Interviewer: What surface does the binder cover?

Designer: A patch of loops and a neighbouring helix on a DUF6884 domain-containing protein. All structures and outcomes here are computed, reflecting a model's assessment of each interface rather than measurements.

Interviewer: The target is: MSENTICIVPCGSKKIWDKEPEIGPTMAKNVYIGSFAGKCREYAEKFYPESWCILSAKYGFLFPEDIVPGPYNVSFNNKKSNPISLDELKAADSTQKLYKYDDIVVLGGKNYTKMVNDIFTDKHIYNPLSKCKGMGFMMQELNEAIKRNVPL

The starting nanobody is: AVQLQASGGGFVQPGGSLRLSCAASGFTSDDYYVGWFRQAPGKEREFVSAIFWSGGSTYYADSVKGRFTISRDNSKNTVYLQMNSLRAEDTATYYCAATEGVLRFSPEYWSYWGQGTQVTVSS

Folding the sequences together gives this model.
């Protein structure tokens, strides 16, 4: 049942090039090094090891082994950074690959969840963190699920 | 406009070598990949190798690692694929391709394509 589910995790502003500026192109799964992004990745790798991806403000959906070329400073929270539009997301080939999944689990806050709902209007979309009052509580929920080896 | 011109295909015996060339022009930045795909009759086009233009990072399909080497010559805007220890299963039409931004291995993500060049490995 969960095998036809994809888990969408958020990106973050802290990226590997902040620590290793000369590492060059890097797999998407290794790019985002912030605490929340890292915990979401750990959760996704544990419960959805074959079916997770990252929603990037610059690139749209990134699969874990996609190679990101270098640092970038684009955020959904900063319109001046020119984040990927809803129309561009809907048209992207990586987005089209997600239609094969019946269910979508999205991790992160309201902005990421809204974006996913706007893209996939005919899919069942679940955010297990939607009732959390902030990032700290989200991290706690993810940690508890990982410890129990039971998805939220 | 982005242009890709592939050359260097031919006939070779098993164990032989060929070098393919791809002249690339028209890119607006150095953040792009140039690479090679191949397509055997009746099969899907598959990723062979790619090189990141700015930093020179290279990528290879498992089936060609250790036998093929991708390189670039910035002064000629040209990418080379040195193919050594060729096998019959390397027989295919080889396509030079380019993509900007994220490197993905499926051909539908690649924006620019050159004409194919035939590589035939047969005794």
């Amino acid at each position: 049942m969960s095998e036809n589910t994809i888990c969408i995790v958020p990106c973050g502003s802290k990226k590997i090039w902040d620590k290793e500026p000369e590492i060059g192109p890097t797999m998407a799964k290794n790019v985002y090094i912030g605490s929340f992004a890292g915990k979401c990745r750990e959760y996704a790798e544990k419960f959805y090891p074959e079916s997770w991806c990252i929603l990037s403000a610059k690139y749209g959906f990134l699969f874990p082994e996609d190679i990101v070329p270098g640092p970038y400073n684009v955020s959904f929270n900063n319109k001046k950074s020119n984040p990927i539009s809803l129309d561009e997301l809907k048209a992207a080939d990586s987005t089209q690959k997600l239609y094969k999944y019946d269910d979508i689990v999205v991790l992160g806050g309201k902005n990421y969840t809204k974006m996913v709902n706007d893209i996939f209007t005919d899919k069942h979309i679940y955010n297990p963190l939607s009732k959390c009052k902030g990032m700290g509580f989200m991290m706690q929920e993810l940690n508890e699920a990982i410890k129990r080896n039971v998805p939220l | 406009a982005v242009q890709l011109q592939a050359s260097g295909g031919g006939f070779v015996q098993p164990g032989g070598s060929l070098r393919l060339s791809c002249a690339a022009s028209g890119f607006t930045s150095d953040d792009y990949y140039v690479g090679w795909f191949r397509q055997a009759p009746g099969k899907e086009r598959e990723f062979v190798s790619a090189i990141f233009w700015s930093g020179g990072s290279t990528y290879y399909a498992d089936s060609v690692k250790g036998r093929f080497t991708i390189s670039r010559d910035n002064s000629k805007n040209t990418v080379y694929l040195q193919m050594n220890s060729l096998r019959a299963e390397d027989t295919a039409t080889y396509y030079c391709a380019a993509t900007e931004g994220v490197l993905r291995f499926s051909p539908e993500y690649w924006s620019y394509w050159g004409q194919g060049t035939q590589v035939t490995v047969s005794s």

Numbering each chain sequentially, how do they meet?

Designer: The binder's CDR2 rests on target P25, I67 and P69. In CDR3, L103 makes a backbone-to-backbone hydrogen bond with target I67, while R104 and E108 form salt bridges with target D66 and K97.

Interviewer: How does the first trial, F52A+G101L, fare?

Designer: The model finds it far less likely to bind and cannot place it confidently. Alanine removes a CDR2 ring from target P25 and P69, while leucine adds bulk where CDR3 grazes I67 and P69. Either mutation could be responsible.

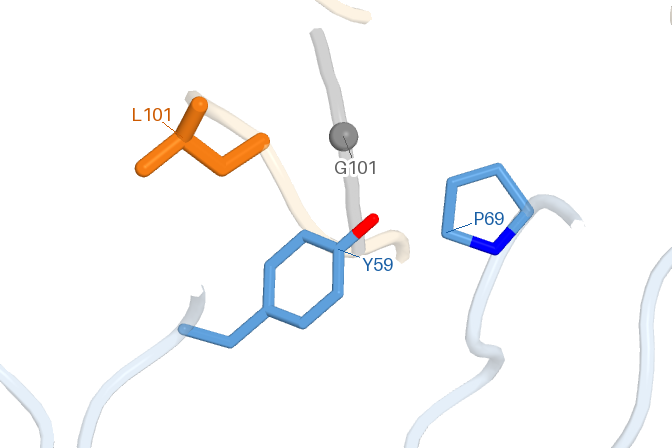
G101L near target Y59 and P69, with the old residue gray, the new orange and the target's residues blue. Throughout, dashed lines are the polar contacts of just the one model drawn; the text goes by what most predictions agree on, which may be fewer bonds.

Interviewer: What about L103V+Y109L?

Designer: Binding is predicted to be much less likely, with no reliable pose. Originally, L103 lies against target I67, and Y109 against target D93, S94 and K97. Smaller side chains may not reach those surfaces.

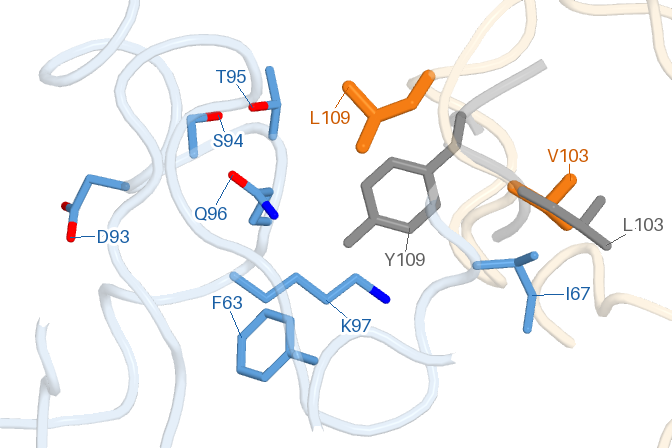
L103V+Y109L, with target I67 and the stretch from D93 to K97.

Interviewer: And S54G?

Designer: The predicted chance of binding hardly moves, so the start remains the running best. Neither residue at this CDR2 position touches the target steadily, though binder D31 gains contact with target P69.

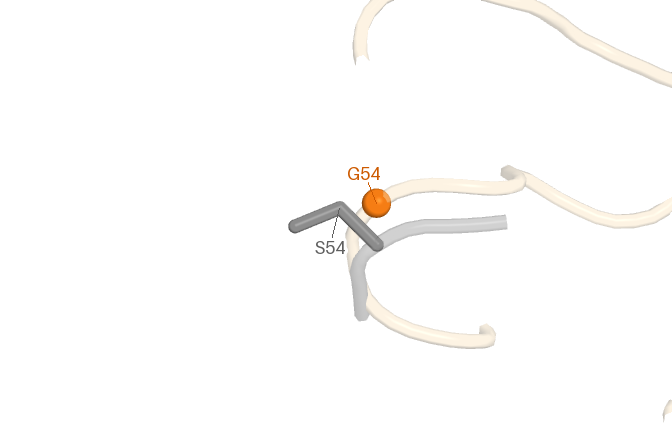
S54G, with no target residue close enough to draw.

Interviewer: What does Y59R+R104Q do?

Designer: It makes binding far less likely, by the model, and leaves the placement uncertain. Binder Y59's ring no longer covers target I67. R104 originally hydrogen-bonds to target F61's backbone and pairs with D66, a salt bridge neutral glutamine cannot make. Either loss might matter.

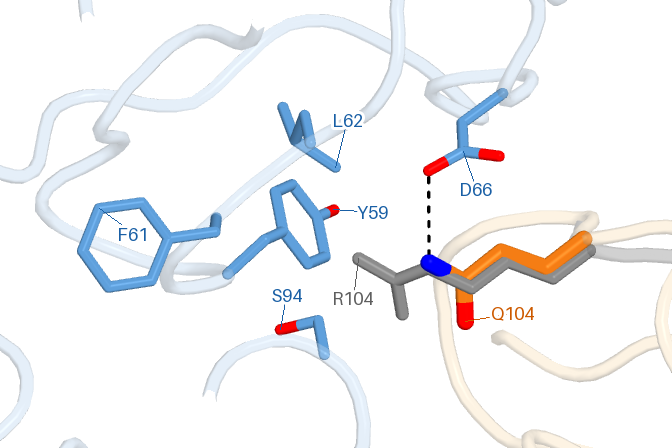
R104Q among target Y59, F61, L62, D66 and S94.

Interviewer: And V102L+E108K?

Designer: That is also far less likely to bind in the prediction, which settles on no trustworthy arrangement. Leucine may crowd valine's place against target Y59, L62 and D66, while lysine puts a positive charge where glutamate attracts target K97.

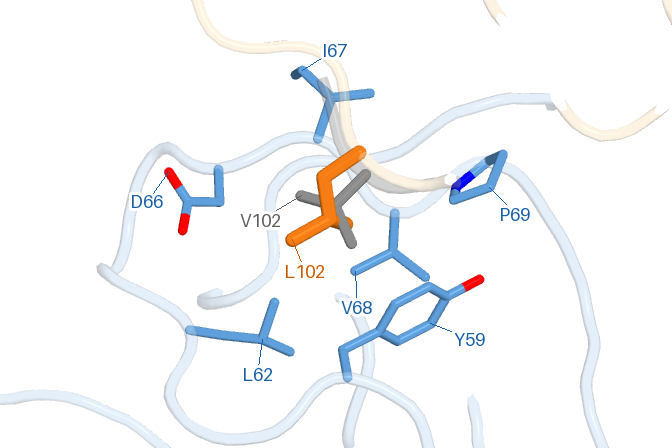
V102L beside target Y59, L62 and D66.

Interviewer: How about Y59W?

Designer: The model rates it more likely to bind, making it the running best. Binder Y59 lies against target I67, whereas tryptophan reaches P25 too. The broader ring plausibly buries more nonpolar surface.

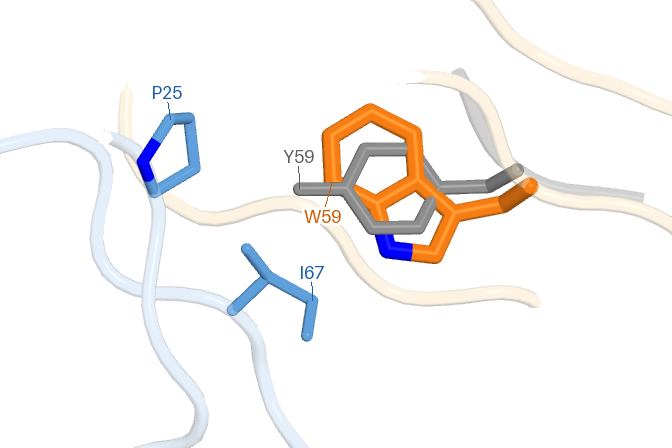
Y59W with target P25 and I67.

Interviewer: What happens on adding Y33W+S54G?

Designer: Predicted binding becomes more likely, and both mutations carry forward. In CDR1, Y33 only brushes the target, while W33 sits against target P25 and I67, although binder F52 loses P25. Position 54 still makes no steady contact, and S54G alone changes little, so I infer that tryptophan drives the gain.

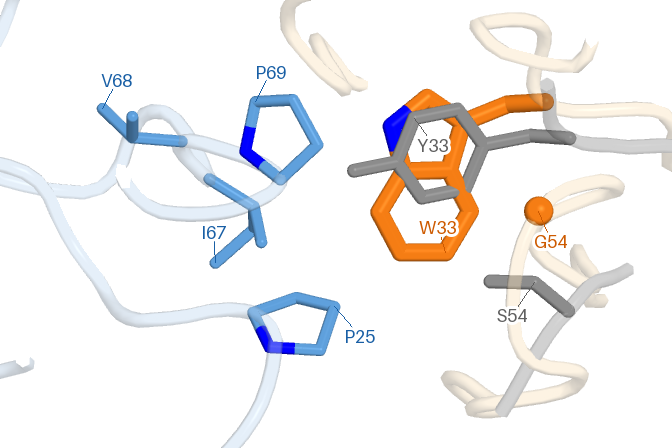
Y33W+S54G with target P25, I67, V68 and P69.

Interviewer: And G101W+E108G?

Designer: Less likely to bind than the running best, by the model. W101 turns a glancing contact into packing against target K58 and Y59, and binder W33 gains P69. But G108 merely skims target D93, and losing the K97 salt bridge may outweigh those additions.

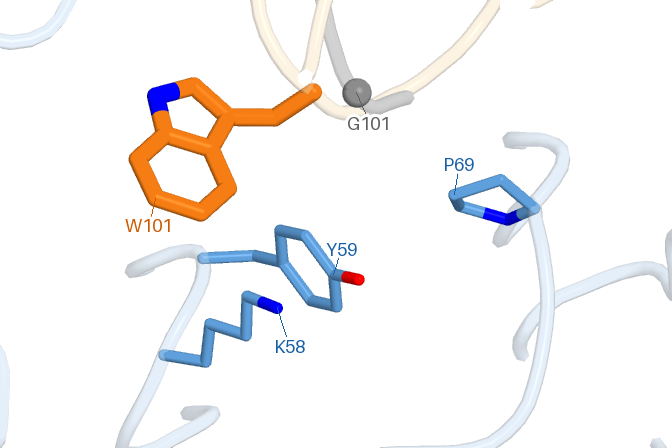
G101W with target K58, Y59 and P69.

Interviewer: What comes of F105G?

Designer: It is modelled as about equally likely to bind and is not kept. CDR3 loses a ring's contact with target I67, while binder W33 picks up P69. That ring seems dispensable here.

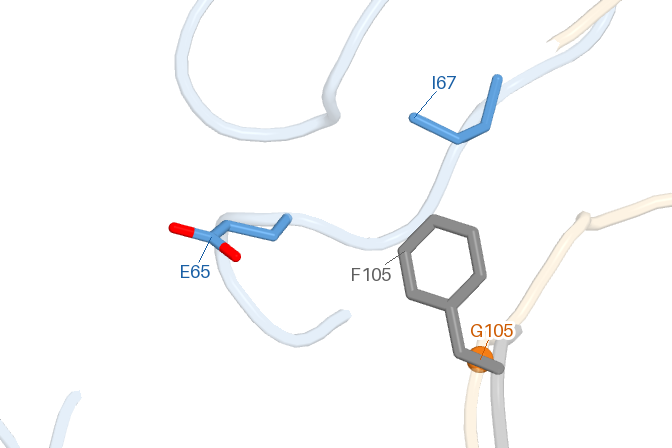
F105G near target E65 and I67.

Interviewer: And L103H+F105V?

Designer: The predicted likelihood of binding drops sharply, and no dependable pose emerges. Both original side chains touch target I67. Since position 105 tolerates glycine, the more polar histidine at 103 is my suspect, though this trial does not isolate it.

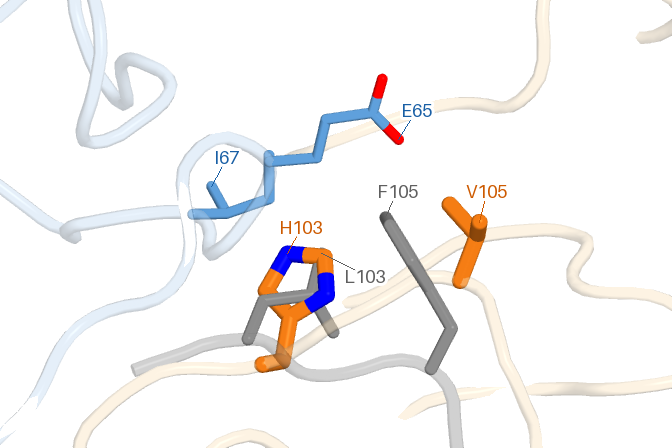
L103H+F105V with target E65 and I67.

Interviewer: What about F52Y+W59Y?

Designer: Neither more nor less likely to bind, roughly, by the model, so the running best stands. Y52 keeps phenylalanine's contact with target P69. Binder Y59 covers target P25 and I67 as tryptophan does, adding a hydrogen bond to P25's backbone without evident net benefit.

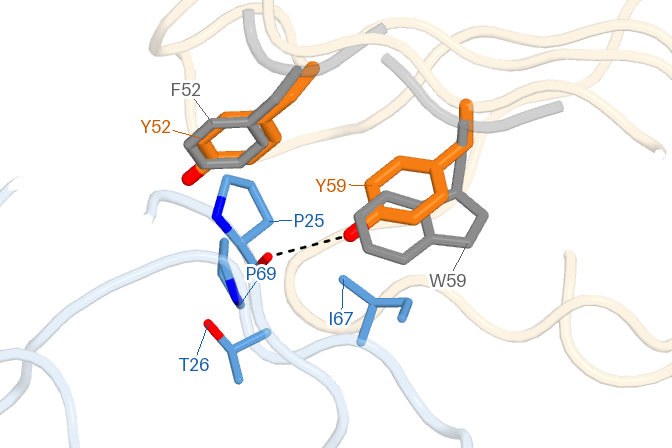
F52Y+W59Y with target P25, T26, I67 and P69.

Interviewer: How does W33F+W59Y do?

Designer: It is more likely to bind, the model says, and becomes the running best. F33 keeps target P25 and trades I67 for P69. Binder Y59 keeps only I67, while binder F52 regains P25 and D31 meets P69. The smaller rings may fit together better around the prolines, whose rings suit aromatic faces.

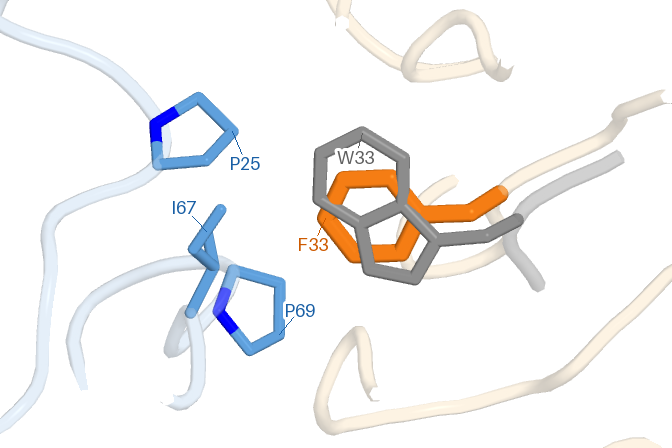
W33F with target P25, I67 and P69.

Interviewer: And G101L+F105H?

Designer: Binding becomes much less likely in the model. Like glycine, L101 only grazes the target, and H105 loses phenylalanine's light touch on target E65 and I67. Binder F33 and V102 gain contacts, while D31 leaves target P69 and Y109 leaves Q96. These shifts do not clearly explain so large a drop.

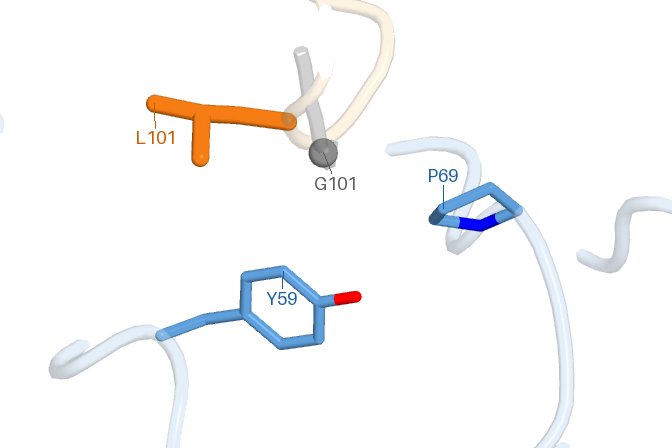
G101L beside target Y59 and P69.

Interviewer: What does F52W give?

Designer: A design predicted to be less likely to bind. Phenylalanine spans target P25 and P69, but tryptophan holds only P25, and binder D31 also loses P69. The larger ring may disturb that cluster, despite new contacts from binder F33 to target I67 and R104 to target Y59's backbone.

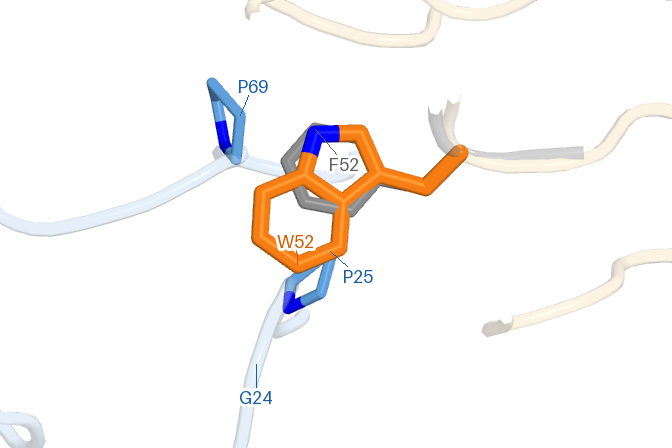
F52W with target G24, P25 and P69.

Interviewer: And F33Y+L103R?

Designer: Far less likely to bind, by the model, with no convincing placement. Tyrosine adds a hydroxyl to the ring against target P25 and P69, and arginine brings charge to leucine's place against I67. Both may suit these nonpolar contacts poorly.

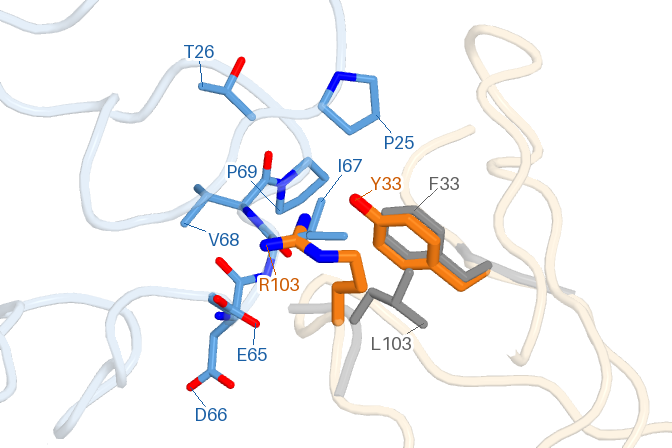
F33Y+L103R laid onto the earlier design's pose, with target P25, D66, I67 and P69.

Interviewer: Which design is best overall?

Designer: The one from the W33F+W59Y trial, predicted to be far more likely to bind than the start: AVQLQASGGGFVQPGGSLRLSCAASGFTSDDYFVGWFRQAPGKEREFVSAIFWGGGSTYYADSVKGRFTISRDNSKNTVYLQMNSLRAEDTATYYCAATEGVLRFSPEYWSYWGQGTQVTVSS

Its net mutations are Y33F+S54G. Since S54G alone changes little, the gain points to F33.

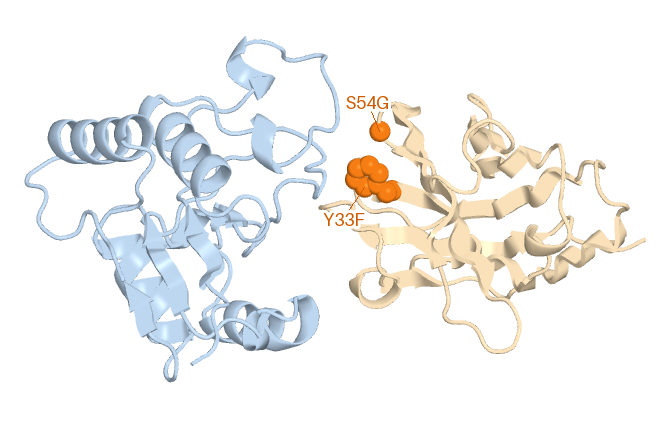
The final complex, target pale blue and binder pale orange, with Y33F+S54G as orange spheres.

Interviewer: What does this target want from a binder?

Designer: The predictions favor phenylalanines at binder positions 33 and 52 against target P25 and P69, and an aromatic at 59 against I67. In CDR3, they favor keeping compact V102 against target Y59 and L62, nonpolar L103 with its backbone bond to I67, positive R104 beside D66, and Y109 on the helix at T95 and Q96.

They disfavor tryptophan at binder position 52. With less certainty, because those mutations come in pairs, they also argue against bulk at 101, polar or charged side chains at 103, and removing the charge at 104 or the acid at 108.